# Recognition of an S24 family peptidase by a minibinder

The target is an S24 family peptidase from Segatella copri, possibly a single domain of it: MTRMNLCKSVESVGLLFVVHAKGNSMLPKIKDGDLCVFERYHGGSREGEIVLSQVNEYYEEYGGKYTIKKFHSEKTVNEEGVEVHSKIELQPLNKDGFQAIEFPEDNDAKIATIGVLKYIIC

The starting binder has 72 residues: MKSSSLSQRIKKGPGKEAYLEINIDRYTDKNGNKKSKLDMDVEFDGKLSKDEKLDAVQQFLNRLEAEIIRLQ

Co-folded model of the target and the binder:
Amino acid sequence: MTRMNLCKSVESVGLLFVVHAKGNSMLPKIKDGDLCVFERYHGGSREGEIVLSQVNEYYEEYGGKYTIKKFHSEKTVNEEGVEVHSKIELQPLNKDGFQAIEFPEDNDAKIATIGVLKYIIC
Amino acid sequence: MKSSSLSQRIKKGPGKEAYLEINIDRYTDKNGNKKSKLDMDVEFDGKLSKDEKLDAVQQFLNRLEAEIIRLQ
Repeated sequence: MTRMNLCKSVESVGLLFVVHAKGNSMLPKIKDGDLCVFERYHGGSREGEIVLSQVNEYYEEYGGKYTIKKFHSEKTVNEEGVEVHSKIELQPLNKDGFQAIEFPEDNDAKIATIGVLKYIIC
Repeated sequence: MKSSSLSQRIKKGPGKEAYLEINIDRYTDKNGNKKSKLDMDVEFDGKLSKDEKLDAVQQFLNRLEAEIIRLQ
């Protein structure tokens, strides 16, 4: 019987799930076949986090596939100091033959964040 | 900082055991955001297949979620 040692948790630890990483786009941090533990995304900033995302199947080359990439959001500020554009990038850590996936806005119909990486089991 | 832990041994058959331990540290980052850090200690027997390892980890994570929900 496994002993329970947990105190009552806060909302920062939610539903956890594990997937096999595929491919080399996140080298050297994540290797092909690594077991990656994600927390299901429930909102908040994703800046700089490694995320599991589902790309809508009608969005060009990634058509409804899952990908593990680093999340980056850019905002453009006009001369009046007002934000006028937002760009979402899903960035590989391995730049050797891998390109960022760009979206002109954070549109759930084209990209959905499924989870945020919490741990890598090698 | 608040720390929690869970450990479990999962048996899939003779020579097919997994030991999983998780430690959860809660903290507030420099920007005032509440965060958590997970750290795991995982040992797999050599006879476990890739899919059996994934299943064992998922079973452990499901147990953790059930225990967290029960404590809320």

The site is largely a surface of target strands, where hydrophobic Leu16, Val18, Leu35 and Ile121 lie alongside His20, Lys118 and Tyr119. The binder meets it mainly with its third strand and its helix. Every structure and every change in binding described here is computed, with none measured at the bench. Each variant is made from, and compared with, the best design so far, called the baseline.

## The helix face and the first strand

K2R/L54S alters binder Lys2, a first-strand residue with no steady target contact, and Leu54, which rests from the helix on target Val19, His20 and Leu35. Under this variant, interaction is predicted to be strongly disfavoured. No reliable bound arrangement emerges. Serine's inability to cover leucine's hydrophobic patch is a plausible cause, though the swaps are not separated.

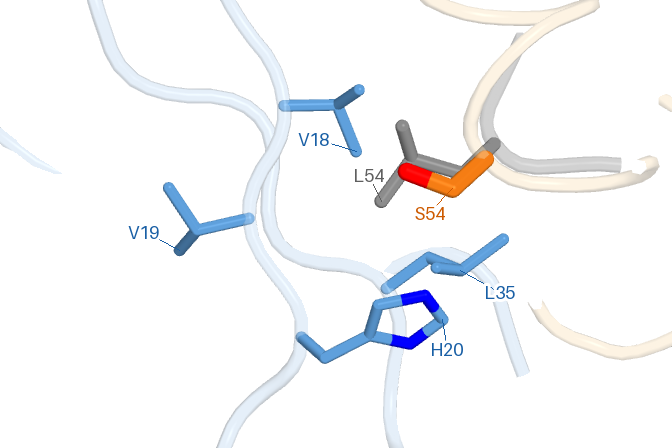
L54S beside target Val18, Val19, His20 and Leu35, with the old side chain in gray, the new one in orange and target residues in blue. Each close-up shows one of several predicted models, with close polar atoms joined by dashes; the text follows the consensus of the predictions, so the two can differ.

S4W replaces binder Ser4, also on the first strand and without a steady partner. In this variant, the binder's modelled hold is far weaker. The complex again cannot be placed with confidence, so contacts offer no explanation; the indole may be too bulky here.

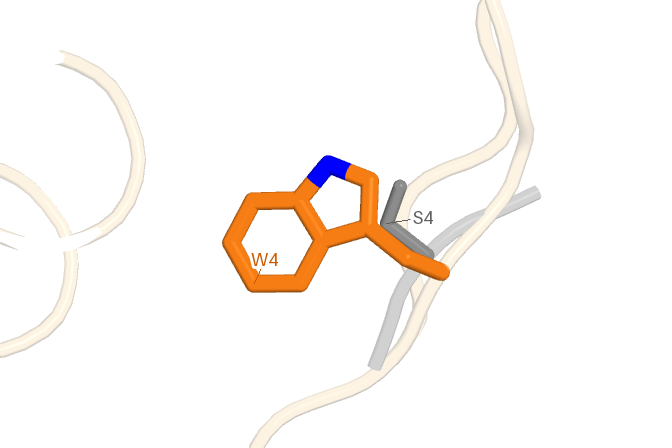
S4W, with the old binder laid onto the new pose and no target residue near enough to draw.

E65N changes binder Glu65, a helix residue lying against target Leu15. Introduce it and the prediction is an improvement in binding. Asn65 keeps that contact and adds a hydrogen bond to the backbone of target Leu16. A shorter, neutral amide, able both to donate and to accept, probably suits this stretch of main chain better than a carboxylate. E65N joins the baseline.

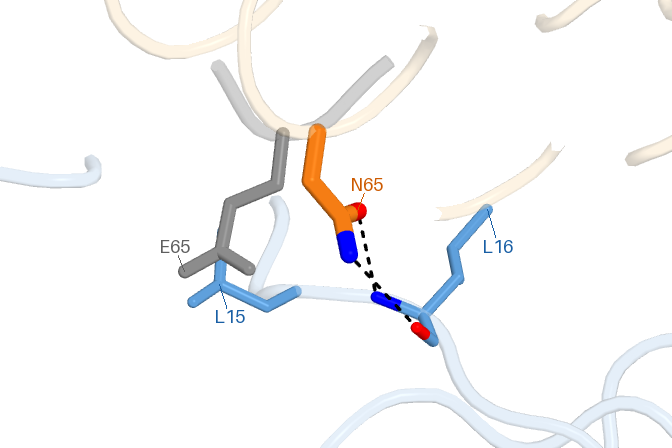
E65N beside target Leu15 and Leu16.

## The third strand

L38H/K50N changes binder Leu38, on the third strand against target Leu16 and Lys118, and Lys50, on the helix against target His20. Under this pair, interaction is expected to be disfavoured. Asn50 hydrogen-bonds to target His20 and the Gly33 backbone, but His38 only grazes target Tyr119, and binder Ser36 loses its backbone bond to target Lys118. The new polar contacts apparently fail to repay the losses.

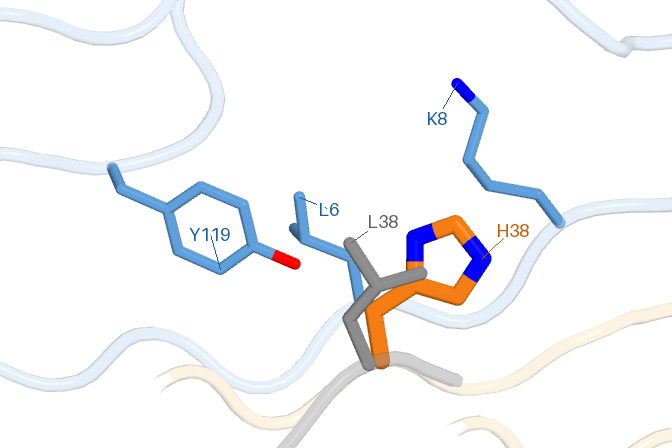
L38H with target Leu6, Lys8 and Tyr119, the old binder overlaid on the new pose.

M40R replaces binder Met40, which lies across target Tyr119 and Ile121 and bonds to the tyrosine through its backbone. In this variant, the predicted hold is much weaker. Arg40 stays against Tyr119 and bonds to the backbone of target Ile120, but leaves Ile121, while binder Ser36, Leu38 and Lys50 also lose contacts. A charged group seems a poor substitute for methionine on this nonpolar surface.

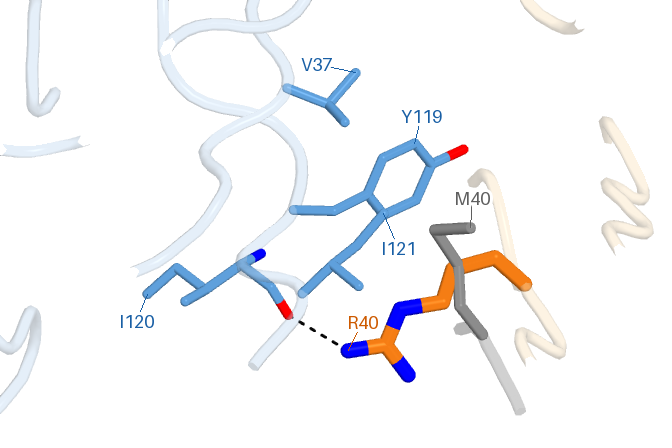
M40R among target Val37, Tyr119, Ile120 and Ile121.

## The margins of the site

K53M alters binder Lys53, a helix residue that just brushes target Leu35. Introduce it and there is essentially no shift in computed binding. Met53 makes the same glancing contact, suggesting that the charge is dispensable and that extra hydrophobicity finds little to bury. The baseline keeps lysine.

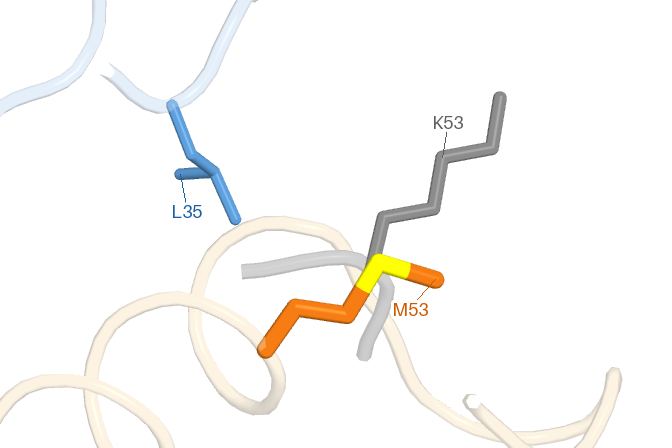
K53M beside target Leu35.

I22D changes binder Ile22, on the second strand in faint contact with target Leu16. With this swap, modelled interaction is disfavoured. Asp22 has no steady partner, the binder shifts, and its Leu38 leaves target Leu16 and Lys118 for Val13. Isoleucine may support the binder's sheet, a job ill suited to charged aspartate, which is a poor strand former.

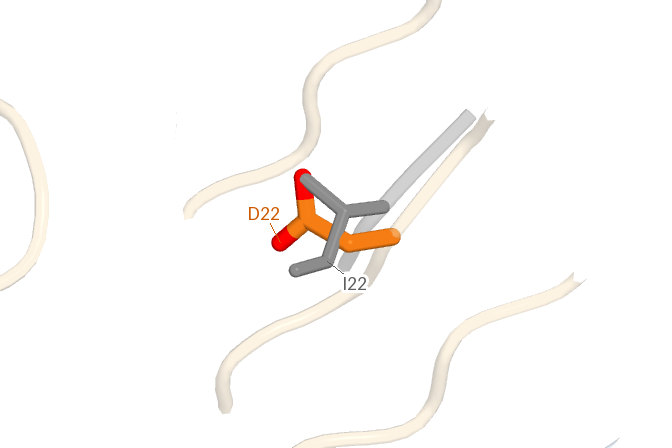
I22D, with the old binder overlaid on the new pose and no target residue within drawing range.

Q72L replaces the binder's terminal Gln72, which skims target Val10, Glu11 and Val13. In this variant, the computed hold is weaker. The pose moves, Leu72 merely brushes target Met4, and contacts along the helix with target Leu15, Val18 and His20 are lost, although one with Phe17 appears. A polar residue may better suit this chain end.

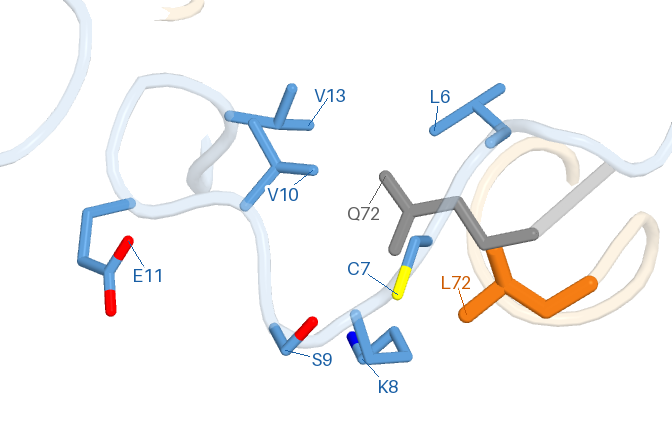
Q72L with target Leu6 through Glu11 and Val13.

## Around target Leu35 and Ile121

L54I/V57N alters the binder helix at Leu54, which covers target Val18, Val19, His20 and Leu35, and Val57, which meets target Val18 and Ile121. Introduce both and predicted binding declines steeply. No dependable pose results. Isoleucine branches close to the backbone and asparagine brings polarity to a hydrophobic patch, so either could spoil the fit.

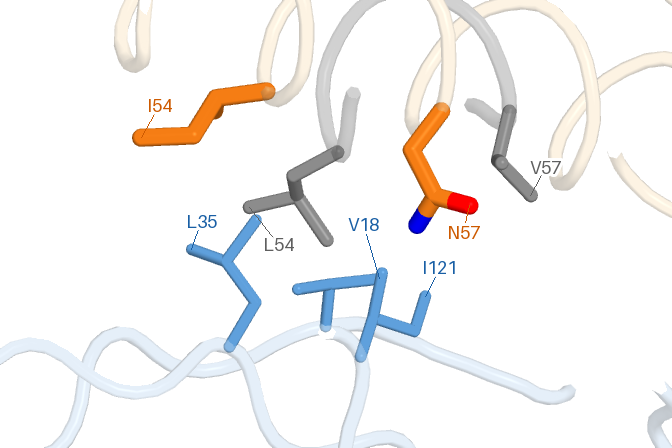
L54I/V57N with target Val18, Leu35 and Ile121, the old binder overlaid on the new pose.

K53I returns to binder Lys53 and its light touch on target Leu35. Under this variant, interaction is predicted to be heavily disfavoured. Ile53 still grazes Leu35, but binder Val42, Phe44 and Lys50 part from target Ile121, Leu35 and His20, respectively. Since methionine is tolerated, isoleucine's branched shape is a likelier cause than the missing charge.

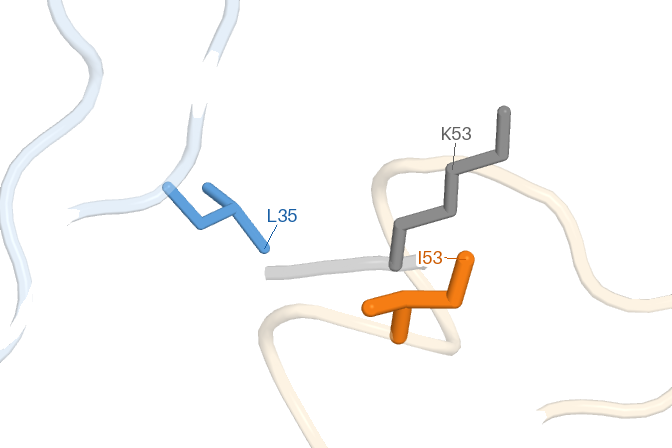
K53I beside target Leu35.

K53H puts a ring in place of the same lysine at the edge of target Leu35. Here the binder's modelled hold is weaker. The faint contact persists and binder Arg26 gains hydrogen bonds to target Ser9 and Ser12, but binder Phe44 and Lys50 release target Ile121 and His20. Together, the swaps suggest that position 53 prefers a flexible, unbranched side chain that leaves its neighbours undisturbed.

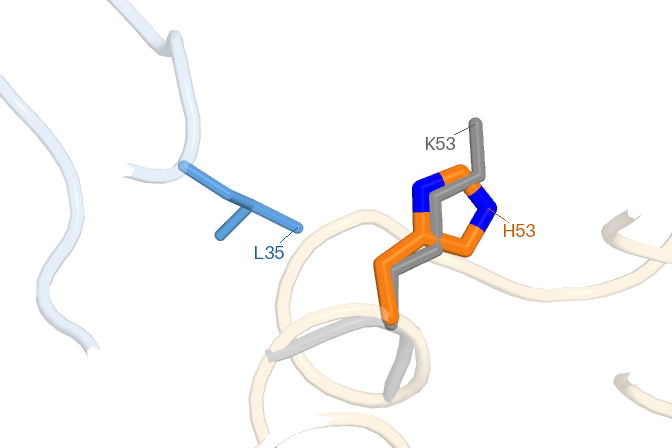
K53H beside target Leu35, the old binder overlaid on the new pose.

F44I/V57S changes binder Phe44, seated on target Leu35, Ile121 and Cys122, and Val57, against target Val18 and Ile121. Introduce the pair and the result is a large decline in expected binding. In a shifted pose, Ile44 retains Ile121 and pairs its backbone with that of target Thr2, while Ser57 scarcely reaches valine's former partners. Both swaps remove hydrophobic bulk, which probably loosens the seating.

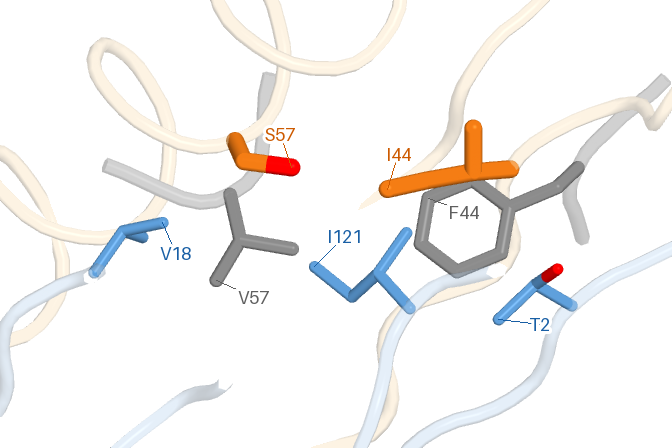
F44I/V57S with target Thr2, Val18 and Ile121, the old binder overlaid on the new pose.

## The sheet facing target Lys118 and Tyr119

L38H/A56V alters binder Leu38, the partner of target Leu16 and Lys118, and Ala56, a helix residue without steady contact. Under this variant, computed interaction is disfavoured. Val56 remains unengaged. The binder shifts, with His38 meeting target Val10, Ser12, Leu16 and Tyr119, while binder Met40 and Phe44 come away from target Ile121 and Leu35. Histidine's new contacts seem to come at the expense of packing further along the strand.

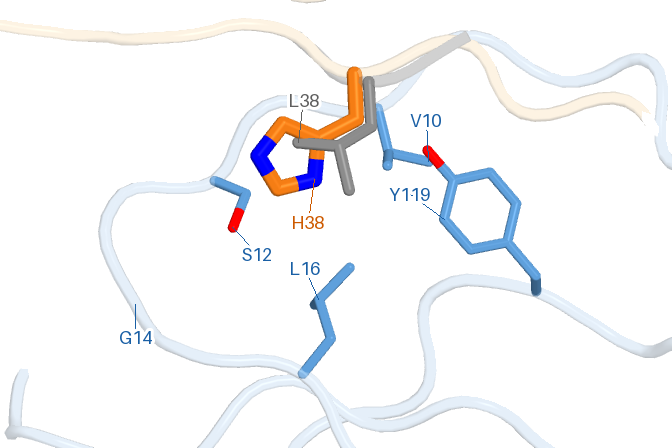
L38H with target Val10, Ser12, Gly14, Leu16 and Tyr119, the old binder overlaid on the new pose.

K35E/L38P replaces that same leucine along with binder Lys35, which has no steady target partner. In this variant, the predicted hold is weaker. Glu35 finds no partner either, and Pro38 keeps target Lys118 but not Leu16. Proline's short reach and missing backbone NH probably suit this strand poorly, though the charge reversal may contribute.

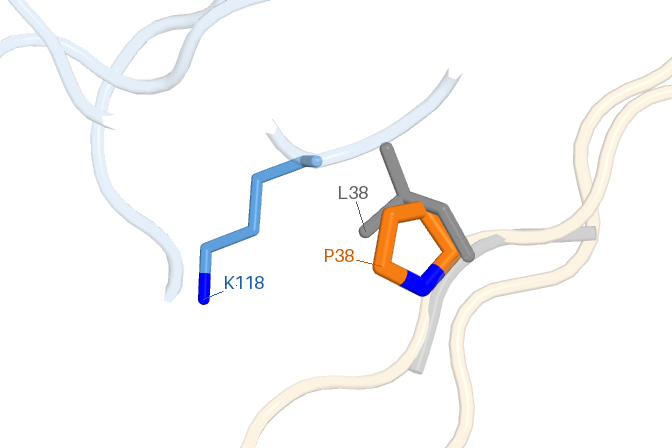
L38P beside target Lys118.

R26V/D39W changes binder Arg26, which grazes target Ser12 from the second strand, and Asp39, which grazes target Tyr119 from the third. Introduce them and predicted binding improves greatly. Val26 settles against target Ser9 and Trp39 against Tyr119. Binder Lys2 now also reaches Ser9, and binder Ser4 and Ile24 meet target Val10. Compact, strand-favouring valine may let the sheet approach, while the indole offers tyrosine a broad surface; neither can be credited alone. Both swaps join E65N in the baseline.

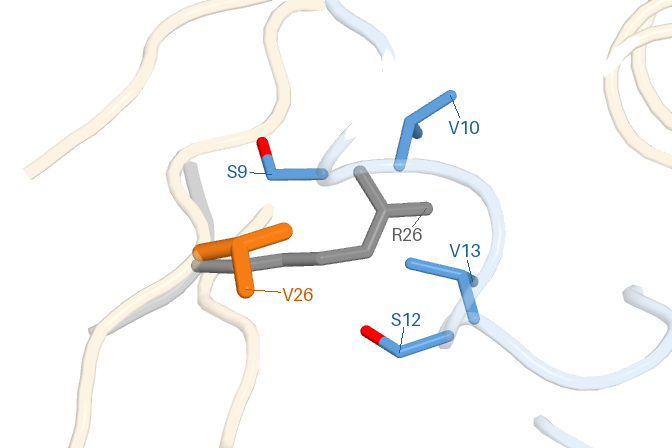
R26V with target Ser9, Val10, Ser12 and Val13, the old binder overlaid on the new pose.

L38Q replaces binder Leu38, which now touches target Leu16, Lys118 and Tyr119. Under this swap, interaction is expected to be sharply disfavoured. Gln38 lies against Tyr119 and hydrogen-bonds to it, but gives up the other partners. The binder shifts and loses first-strand contacts, despite new salt bridges to target Arg3 and Glu11. As the histidine and proline variants also suggest, leucine's nonpolar shape seems the best match here.

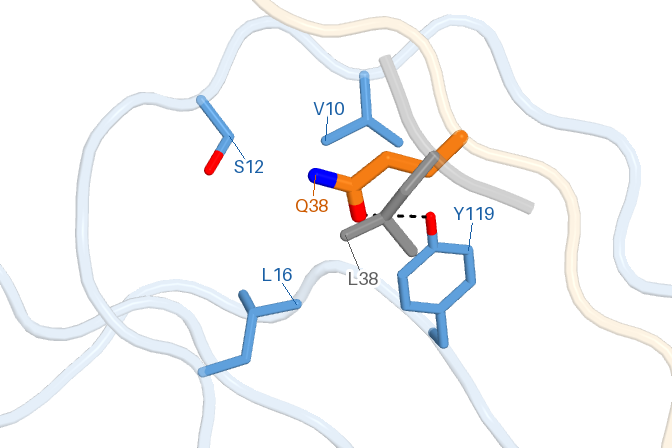
L38Q with target Val10, Ser12, Leu16 and Tyr119, the old binder overlaid on the new pose.

## The target's N-terminal strand

S7W/D51Q alters binder Ser7, whose backbone pairs with that of target Arg3, and Asp51, a helix residue brushing target His20. In this variant, the modelled hold is far weaker. Trp7 keeps the pairing and spreads over target Met1, Thr2 and Arg3, while Gln51 has no steady contact. Binder Lys2, Ser4 and Ile24 lose their packing at target Ser9 and Val10, so accommodating the indole may pull the sheet away there, though D51Q could share responsibility.

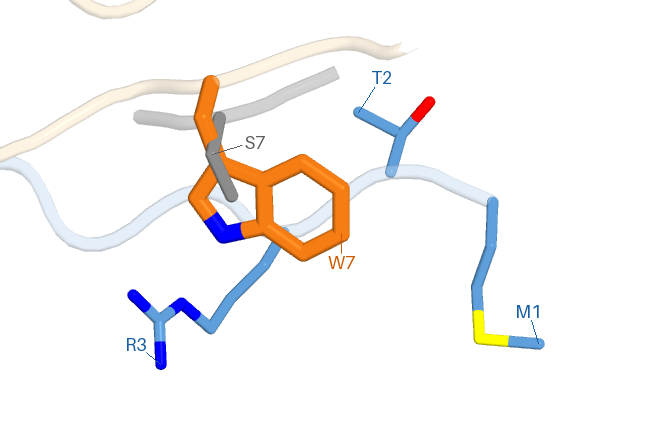
S7W with target Met1, Thr2 and Arg3, the old binder overlaid on the new pose.

L6M/Q58M changes binder Leu6, against target Met4, and Gln58, which rests from the helix on target Phe17 and Val18 and bonds to the Val18 backbone. Introduce both and computed binding falls a long way. Met6 preserves its contact, but Met58 retains only packing on Val18, and binder Ser36 loses its bonds to target Lys118. The missing amide, whose hydrogen bond methionine does not replace, is the likelier cause, although it is not tested alone.

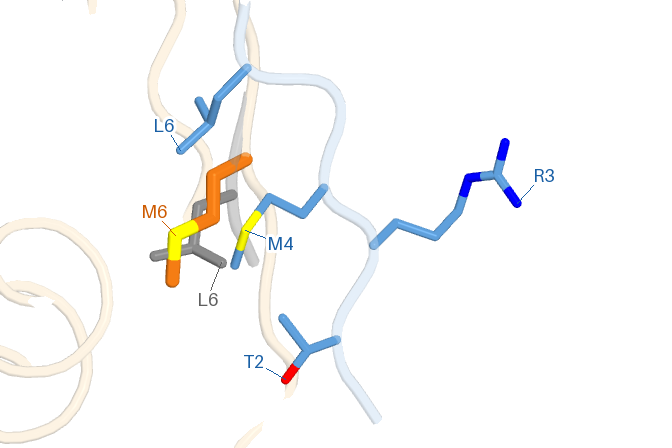
L6M with target Thr2, Arg3, Met4 and Leu6.

## The whole interface

The best design of the series carries R26V/D39W/E65N, has a confidently modelled interface and is predicted to bind far better than the start: MKSSSLSQRIKKGPGKEAYLEINIDVYTDKNGNKKSKLWMDVEFDGKLSKDEKLDAVQQFLNRLNAEIIRLQ

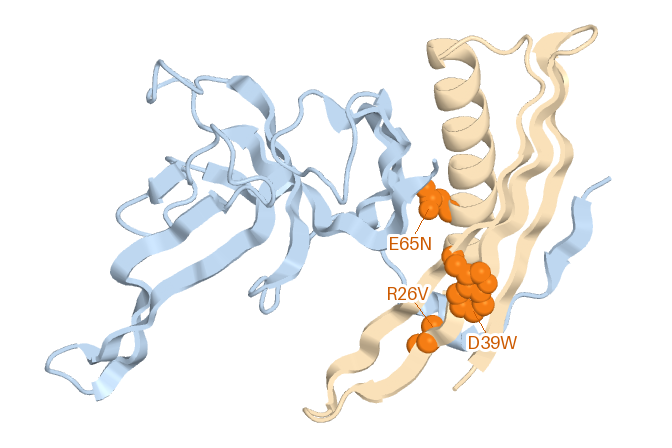
The final complex, with the target in pale blue, the binder in pale orange and side chains that differ from the start as orange spheres.

The predictions favour a binder that covers target Leu16, Val18, Leu35, Tyr119 and Ile121 with well-fitted hydrophobic side chains: Leu38, Met40, Val42 and Phe44 on the third strand, and Leu54, Val57 and Leu61 on the helix. Around these they favour neutral hydrogen-bonding groups, with the amides of binder Gln58 and Asn65 reaching target backbone and binder Ser36 engaging target Lys118. Compact Val26 and aromatic Trp39 are favoured as a pair, alongside a first strand that keeps small residues at positions 4 and 7 and runs along the target's N-terminus.

They weigh against charge at binder positions 22 and 40, polar residues or proline at 38, branched or ring-bearing side chains at 53, and leucine at 72. Paired swaps also caution against shrinking 44 or making 54 and 57 polar. Above all, new hydrogen bonds and salt bridges are not expected to compensate when the hydrophobic packing is displaced.